Side-chain swaps in a minibinder against a Maricaulis HEAT repeat protein

The target is a HEAT repeat domain-containing protein from Maricaulis, and the sequence used may be just one domain of it. Its binding site is formed mostly by helices and mixes nonpolar, polar and charged side chains.

Target sequence: MTTKLEPLDIVSLAMECESLDDLTPVLEQAAASQDPWVINAGILAIGHAARRFKSFPLAMKQSLWSRVHDFPDHASNLRGTCLTAQDDIDHFKAKGI

Starting binder, 89 residues: FNIGPILKKFETEELKEIIDILKSSKTADEFVKKIVKKVKDDGLLDKLSKEQLHFLSNVLADITGDLSPKLRKNARYIRYDIADKIKEQ

In silico complex, binder last:
């Protein structure tokens, strides 16, 4: 059985990984998900990357933010999560790479 | 805000306390004020498992759009403290 990508696994990796290279493949998998909670975790992970590395994978951010429109029933919490991640980016002056 | 799927995965005594605070709070600002107090007075973050810390962090992030600027700042610093606590474990 293929291991399902869980939201907490994504956030944990973002908080604990050694580099953006370790995180980027997981973010790509998250951006492709049909589970809005996986998308949510991916967005949070961008914020964690901004805090930890002063940088984030720009293509993954663009992919994740674009997915919010796919989940109108979760729009309020996904928008809140996007604001949280953007606050992190702004606060740490992180650069998209 | 929709925390139903997360609630199914994290039912412990400590989650019950956080969930009770959520249910008793009329606004996101009130929730964050109560969490700040618990962290300061009761050492809440020291009592939570790694999974419970992630849960609280997700809740704080999910309500950001509903927070006043001051409480948004407080919530952000709590999320940073959570990240530090997770790293220690």
């Amino acid at each position: 059985m293929t291991t399902k990508l869980e939201p907490l696994d994504i956030v944990s990796l973002a908080m604990e990984c050694e580099s953006l290279d370790d995180l980027t493949p997981v973010l790509e998998q998250a951006a492709a998900s049909q589970d809005p909670w996986v998308i949510n975790a991916g967005i949070l992970a961008i914020g964690h990357a901004a805090r930890r590395f002063k940088s984030f994978p720009l293509a993954m951010k663009q992919s994740l933010w674009s997915r919010v429109h796919d989940f109108p029933d979760h729009a309020s919490n996904l928008r809140g999560t996007c604001l949280t991640a953007q606050d992190d980016i702004d606060h740490f002056k992180a650069k998209g790479i | 805000f929709n925390i139903g799927p997360i609630l199914k995965k994290f039912e412990t005594e400590e989650l019950k306390e956080i969930i009770d605070i959520l249910k008793s709070s009329k606004t996101a600002d009130e929730f964050v004020k109560k969490i700040v107090k618990k962290v300061k007075d009761d050492g809440l973050l020291d009592k939570l498992s790694k999974e419970q810390l992630h849960f609280l962090s997700n809740v704080l992030a999910d309500i950001t759009g509903d927070l006043s600027p001051k409480l948004r700042k407080n919530a952000r610093y709590i999320r940073y403290d959570i990240a530090d606590k997770i790293k220690e474990q």

The binder meets the site with its first, fourth and fifth helices. Each step makes one swap in the best design so far. All structures and changes in binding come from computer predictions for each variant, and none is measured.

The binder is altered by R79L, in helix 5, and its predicted grip on the target loosens. R79 lies against target T84 and forms a salt bridge with target D88. Leucine cannot pair with that acid, which may explain the loss, but the variant cannot be placed reliably enough to read its contacts. R79 stays.

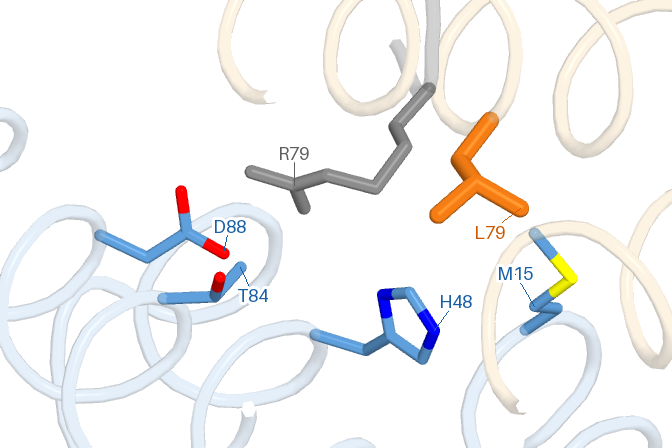
R79L near target M15, H48, T84 and D88, with the old side chain gray, the new one orange and target residues blue. Here and below, any dashes link polar atoms that lie close in one sampled model; the discussion ignores those that don't recur across predictions.

Predicted binding after K9R, in helix 1, is better than that of the best design so far. The lysine has no stable contact, whereas the arginine forms salt bridges with target E6 and D35 and rests against target P7 and W37. Binder A83 meanwhile leaves target M15. The new contacts accompany the gain but need not be its cause. R9 is carried forward.

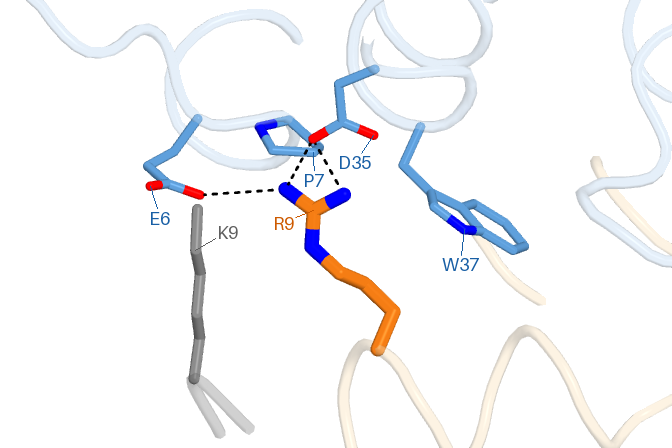
K9R beside target E6, P7, D35 and W37, with the old binder overlaid on the new pose.

Binding after F10E, also in helix 1, is computed to be about unchanged. The phenylalanine touches target P7 and W37, while the glutamate finds no lasting partner. Binder I6 loses target W37, R9 loses both salt bridges, and P5 reaches target S76. The contacts do not explain why these losses cost so little. F10 stays.

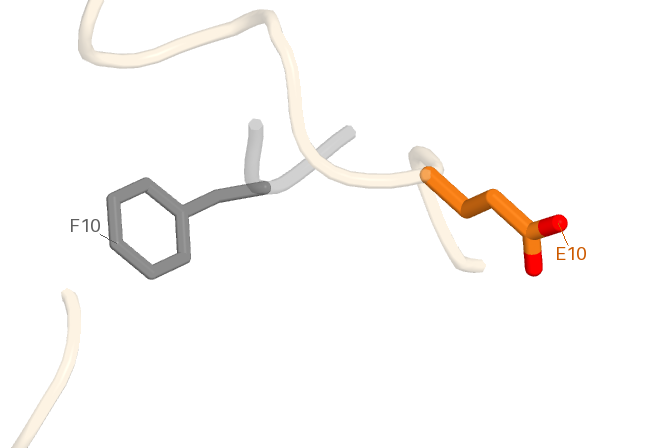
F10E, with the old binder overlaid on the new pose and no target residue near enough to draw.

The modeled complex suggests that A61K, in helix 4, greatly loosens binding. The alanine sits against target L44 and T84, and its backbone hydrogen-bonds to the threonine. The variant has no trustworthy placement, but a long, charged side chain probably cannot fit where a methyl group lies so close to the target. A61 stays.

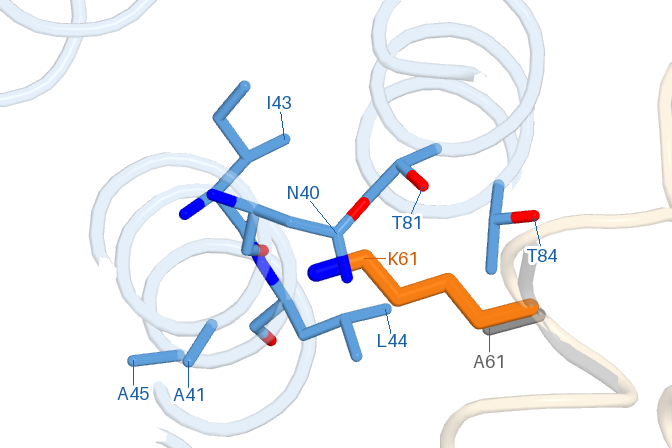
A61K overlaid on the earlier design's pose, among target N40, A41, L44, T81 and T84.

The predicted verdict on H54Y, in helix 4, is improved binding. The histidine touches target V11 and S12, and the tyrosine lies across target P7, L8 and V11. Its larger ring plausibly covers this nonpolar patch better. Binder K50 also reaches target L8 and R76 pairs with target D87, while helix 1 gives up some contacts. Y54 is kept.

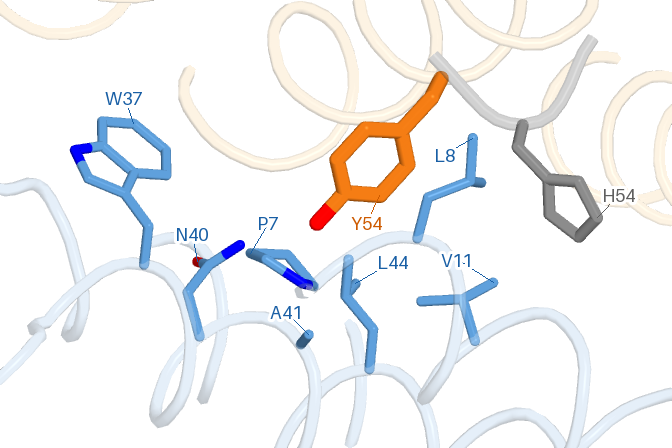
H54Y with target P7, L8, V11 and W37.

With R9E, the binder's modeled grip stays much as it was. In the current design the arginine only leans on target W37, and the glutamate makes no consistent contact. Even a reversal of charge is tolerated, so position 9 seems to contribute little here. R9 remains.

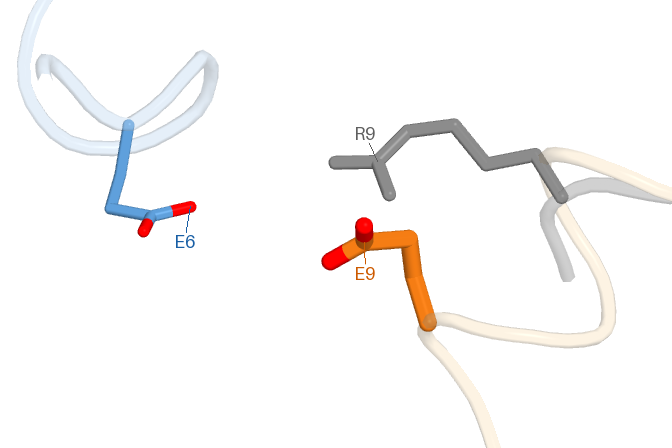
R9E near target E6, with the old binder overlaid on the new pose.

Binding after K87W, in helix 5, is expected to be worse than that of the best design so far. The lysine touches target M15 and hydrogen-bonds to its backbone, though it sits near the like charge of target R52. Tryptophan contacts target M15 and E16 but lacks that bond, and binder R76 loses its salt bridge with target D87. The lost polar contacts may outweigh the added surface. K87 stays.

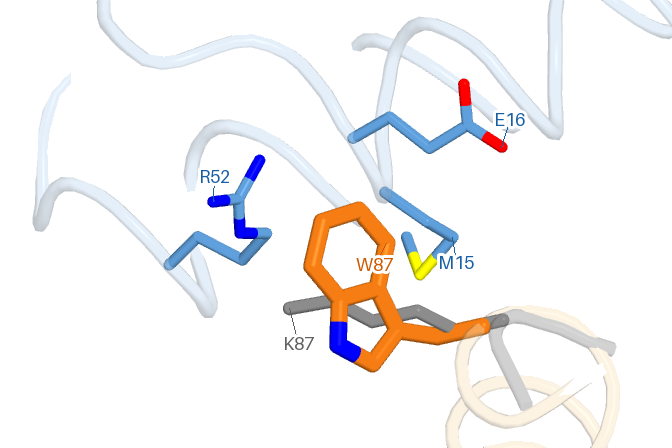
K87W beside target M15, E16 and R52.

Predicted binding after P5N, in helix 1, improves. The proline rests on target A75 and S76, whereas the asparagine only grazes target H74. Nearby, binder R9 trades its contact with target W37 for hydrogen bonds to the backbone of target D73 and S76, and F10 settles against W37. The benefit may be indirect, with removal of the rigid proline letting helix 1 reseat. N5 is carried forward.

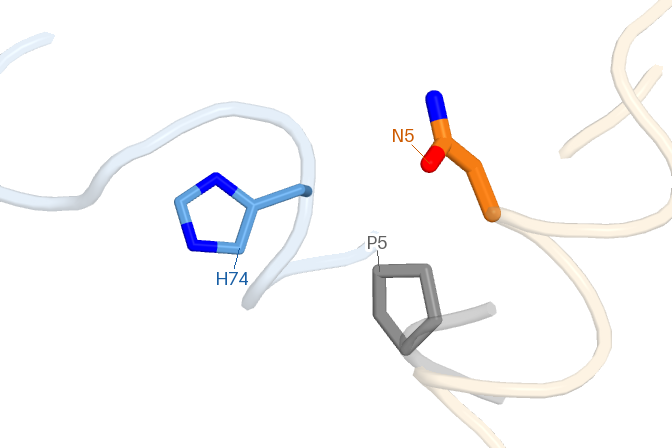
P5N near target H74, with the old binder overlaid on the new pose.

The model suggests that Y80F, in helix 5, sharply weakens binding. Both rings touch target R51, D88 and F92, and phenylalanine adds target H48, but only tyrosine can hydrogen-bond to D88. Binder R79 also loses a salt bridge with target D87, and K87 its bond to the target M15 backbone. Since the swap removes only a hydroxyl, that group's bond to D88 is probably an anchor. Y80 stays.

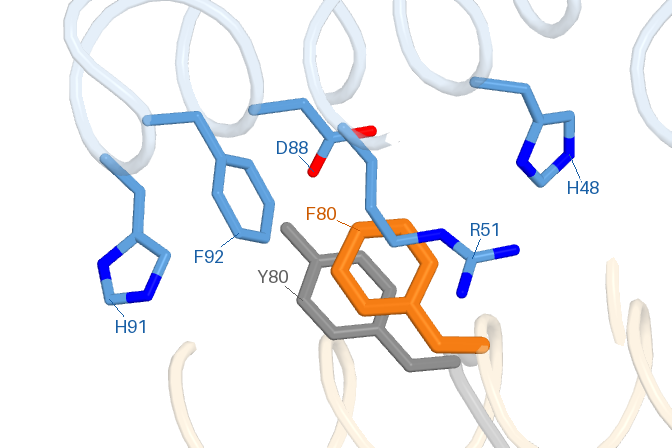
Y80F among target H48, R51, D88, H91 and F92.

The computed verdict on N58L, in helix 4, is stronger binding. The asparagine touches target W37 and hydrogen-bonds to target N40 and, through its backbone, to target N77. Leucine gives up those bonds and nestles among target W37, N40, A41 and L44, a largely nonpolar surface that probably suits it better. The binder also shifts, with N5 now bonding to target N77 and the D73 backbone while R9 loses its bonds to the target backbone. L58 is kept.

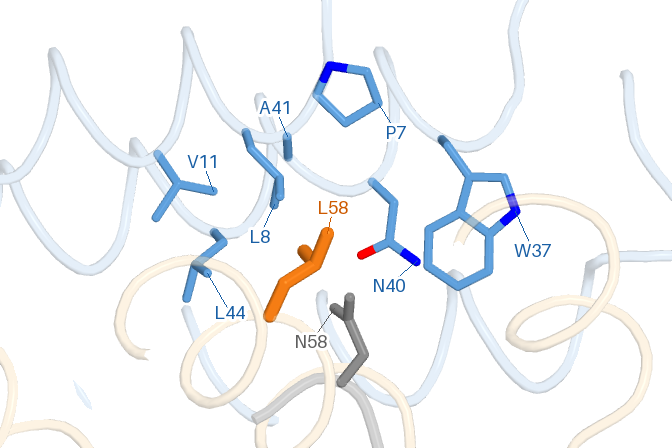
N58L with target W37, N40, A41 and L44.

The binder is next altered by S57D, in helix 4, and its predicted grip tightens. Serine only brushes target M15, L44 and H48. Aspartate lies against M15 and hydrogen-bonds to H48, so the gain plausibly comes from a carboxylate that can reach the histidine. Binder A83 also meets target R51, while L58 leaves target A41 and I82 leaves target M15. D57 is carried forward.

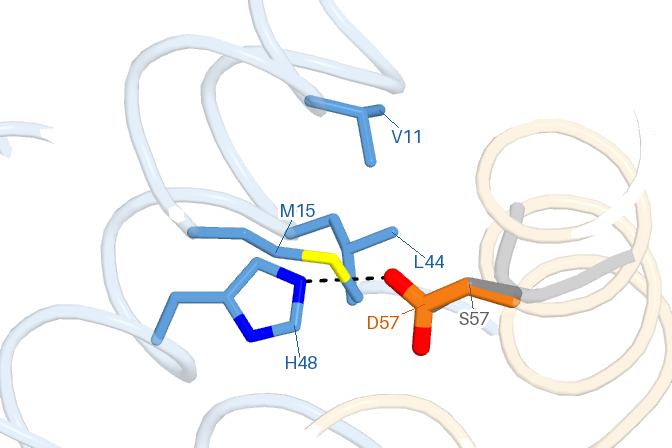
S57D beside target V11, M15, L44 and H48.

Modeled binding after R9E, tried again in this newer design, is on par with that of the best design so far. Here the arginine pairs with target E6 and D35, touches target P7 and W37, and lies near the like charge of target K4. Glutamate keeps the W37 contact but faces both acids. The salt bridges therefore seem worth little, perhaps because water competes for them. R9 remains.

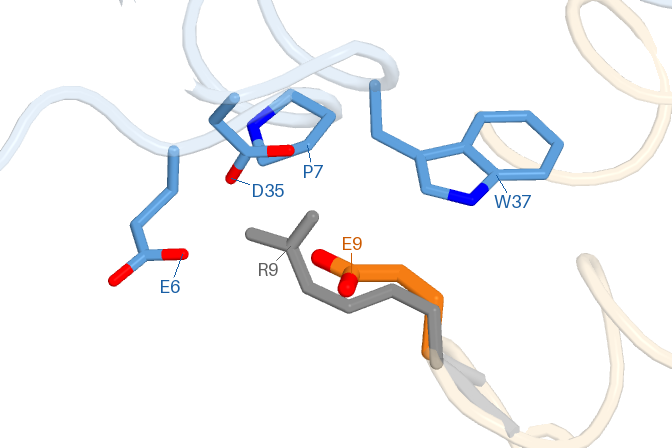
R9E near target E6, P7, D35 and W37.

Binding after I86V, in helix 5, is predicted to be essentially unchanged. Both branched side chains touch target M15 and E16, so the extra carbon of isoleucine appears dispensable. I86 stays.

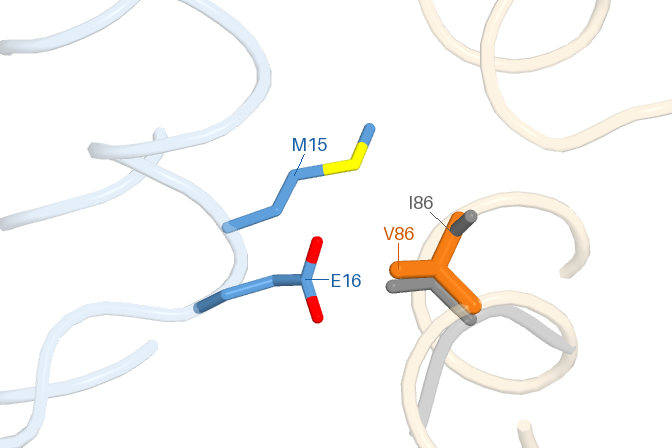
I86V against target M15 and E16.

The modeled complex suggests that R9Q makes no real difference to binding. Glutamine keeps the contact with target W37 but loses target P7 and the salt bridges with target E6 and D35. This again suggests that the charge matters little. R9 remains.

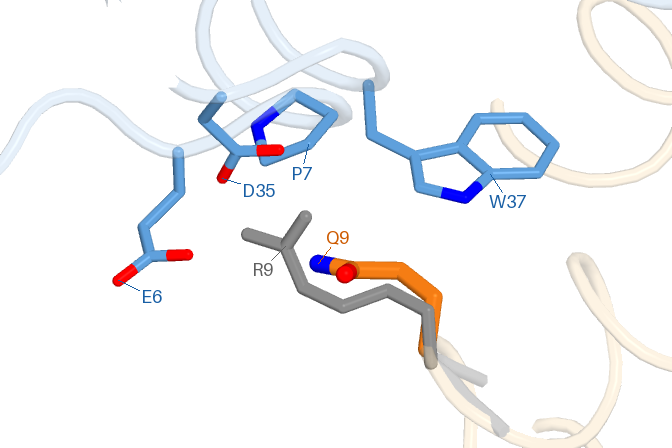
R9Q with target E6, P7, D35 and W37.

The predicted verdict on I6L, in helix 1, is similar binding. Either isomer rests against target W37, which seems undemanding about branching. Binder N5 loses its bond to target N77 and T64 its contact with target L83, at no evident cost. I6 stays.

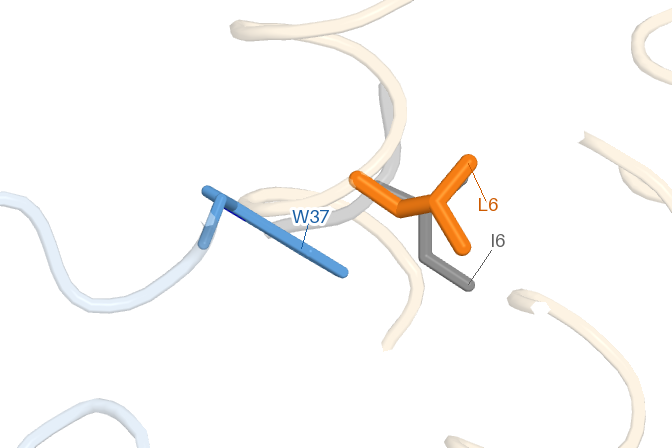
I6L beside target W37.

R9K restores the starting residue and leaves the computed grip about as it was. Lysine keeps the contacts with target P7 and W37 and the salt bridge with target D35, losing the one with target E6. Arginine's earlier advantage over lysine thus appears to depend on the design around it. R9 remains.

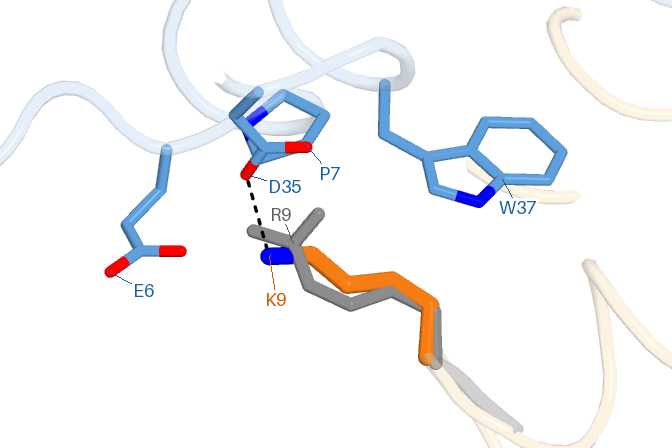
R9K near target E6, P7, D35 and W37.

Predicted binding after R76M, in helix 5, roughly matches that of the best design so far. The arginine hydrogen-bonds to target H91, whereas methionine only skims target D87 and H91. That bond seems to add little. R76 stays.

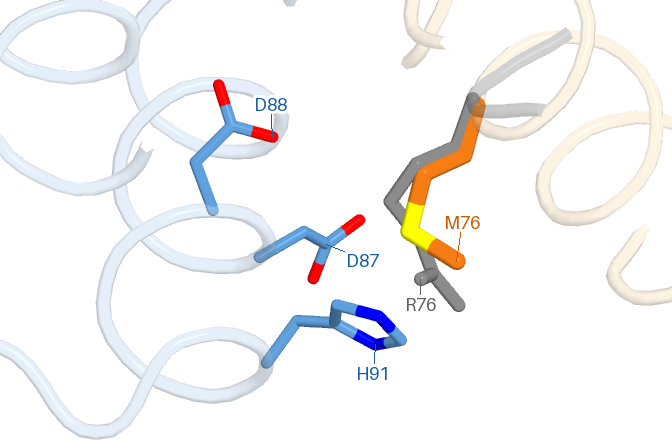
R76M with target D87, D88 and H91.

Binding after E51K, in helix 4, is expected to be much the same. Both residues touch target L8, presumably through their carbon chains, which would explain the indifference to charge. E51 stays.

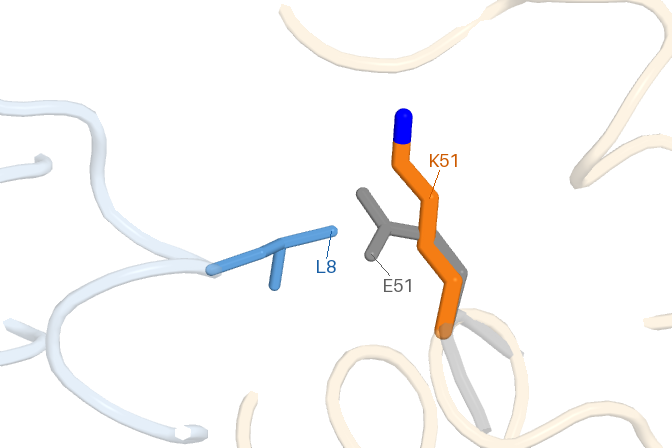
E51K beside target L8.

The best design overall carries P5N, K9R, H54Y, S57D and N58L. It is predicted to bind far better than the starting binder, and its interface is modeled with confidence.

Final binder: FNIGNILKRFETEELKEIIDILKSSKTADEFVKKIVKKVKDDGLLDKLSKEQLYFLDLVLADITGDLSPKLRKNARYIRYDIADKIKEQ

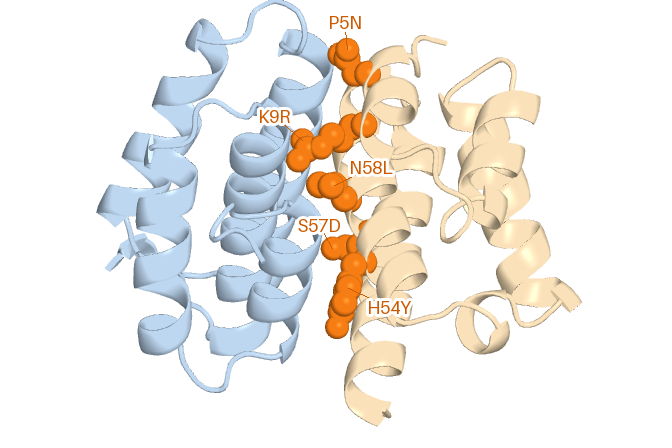
The final complex, with the target pale blue, the binder pale orange and side chains that differ from the start as orange spheres.

The predictions favor a close-fitting helix 4 on this target. Binder position 54 does better with tyrosine, which in the final model covers target V11 and M15 and hydrogen-bonds to target S12 and E16. Position 57 favors aspartate facing target H48, position 58 favors leucine against target W37 and L44, and position 61 appears to need a small side chain beside target T84. In helix 5, the predictions favor polar partners for target D88, namely the charge of R79 and the hydroxyl of Y80, along with lysine over tryptophan at position 87. In helix 1, asparagine is preferred to proline at position 5.

Binder positions 6, 10, 51, 76 and 86 tolerate the swaps tried, and position 9 accepts positive, neutral or negative side chains in the later designs despite its salt bridges. The changes to avoid, going by the predictions, are a long, charged residue at 61 and loss of the hydroxyl at 80, followed by a nonpolar residue at 79 or a bulky ring at 87.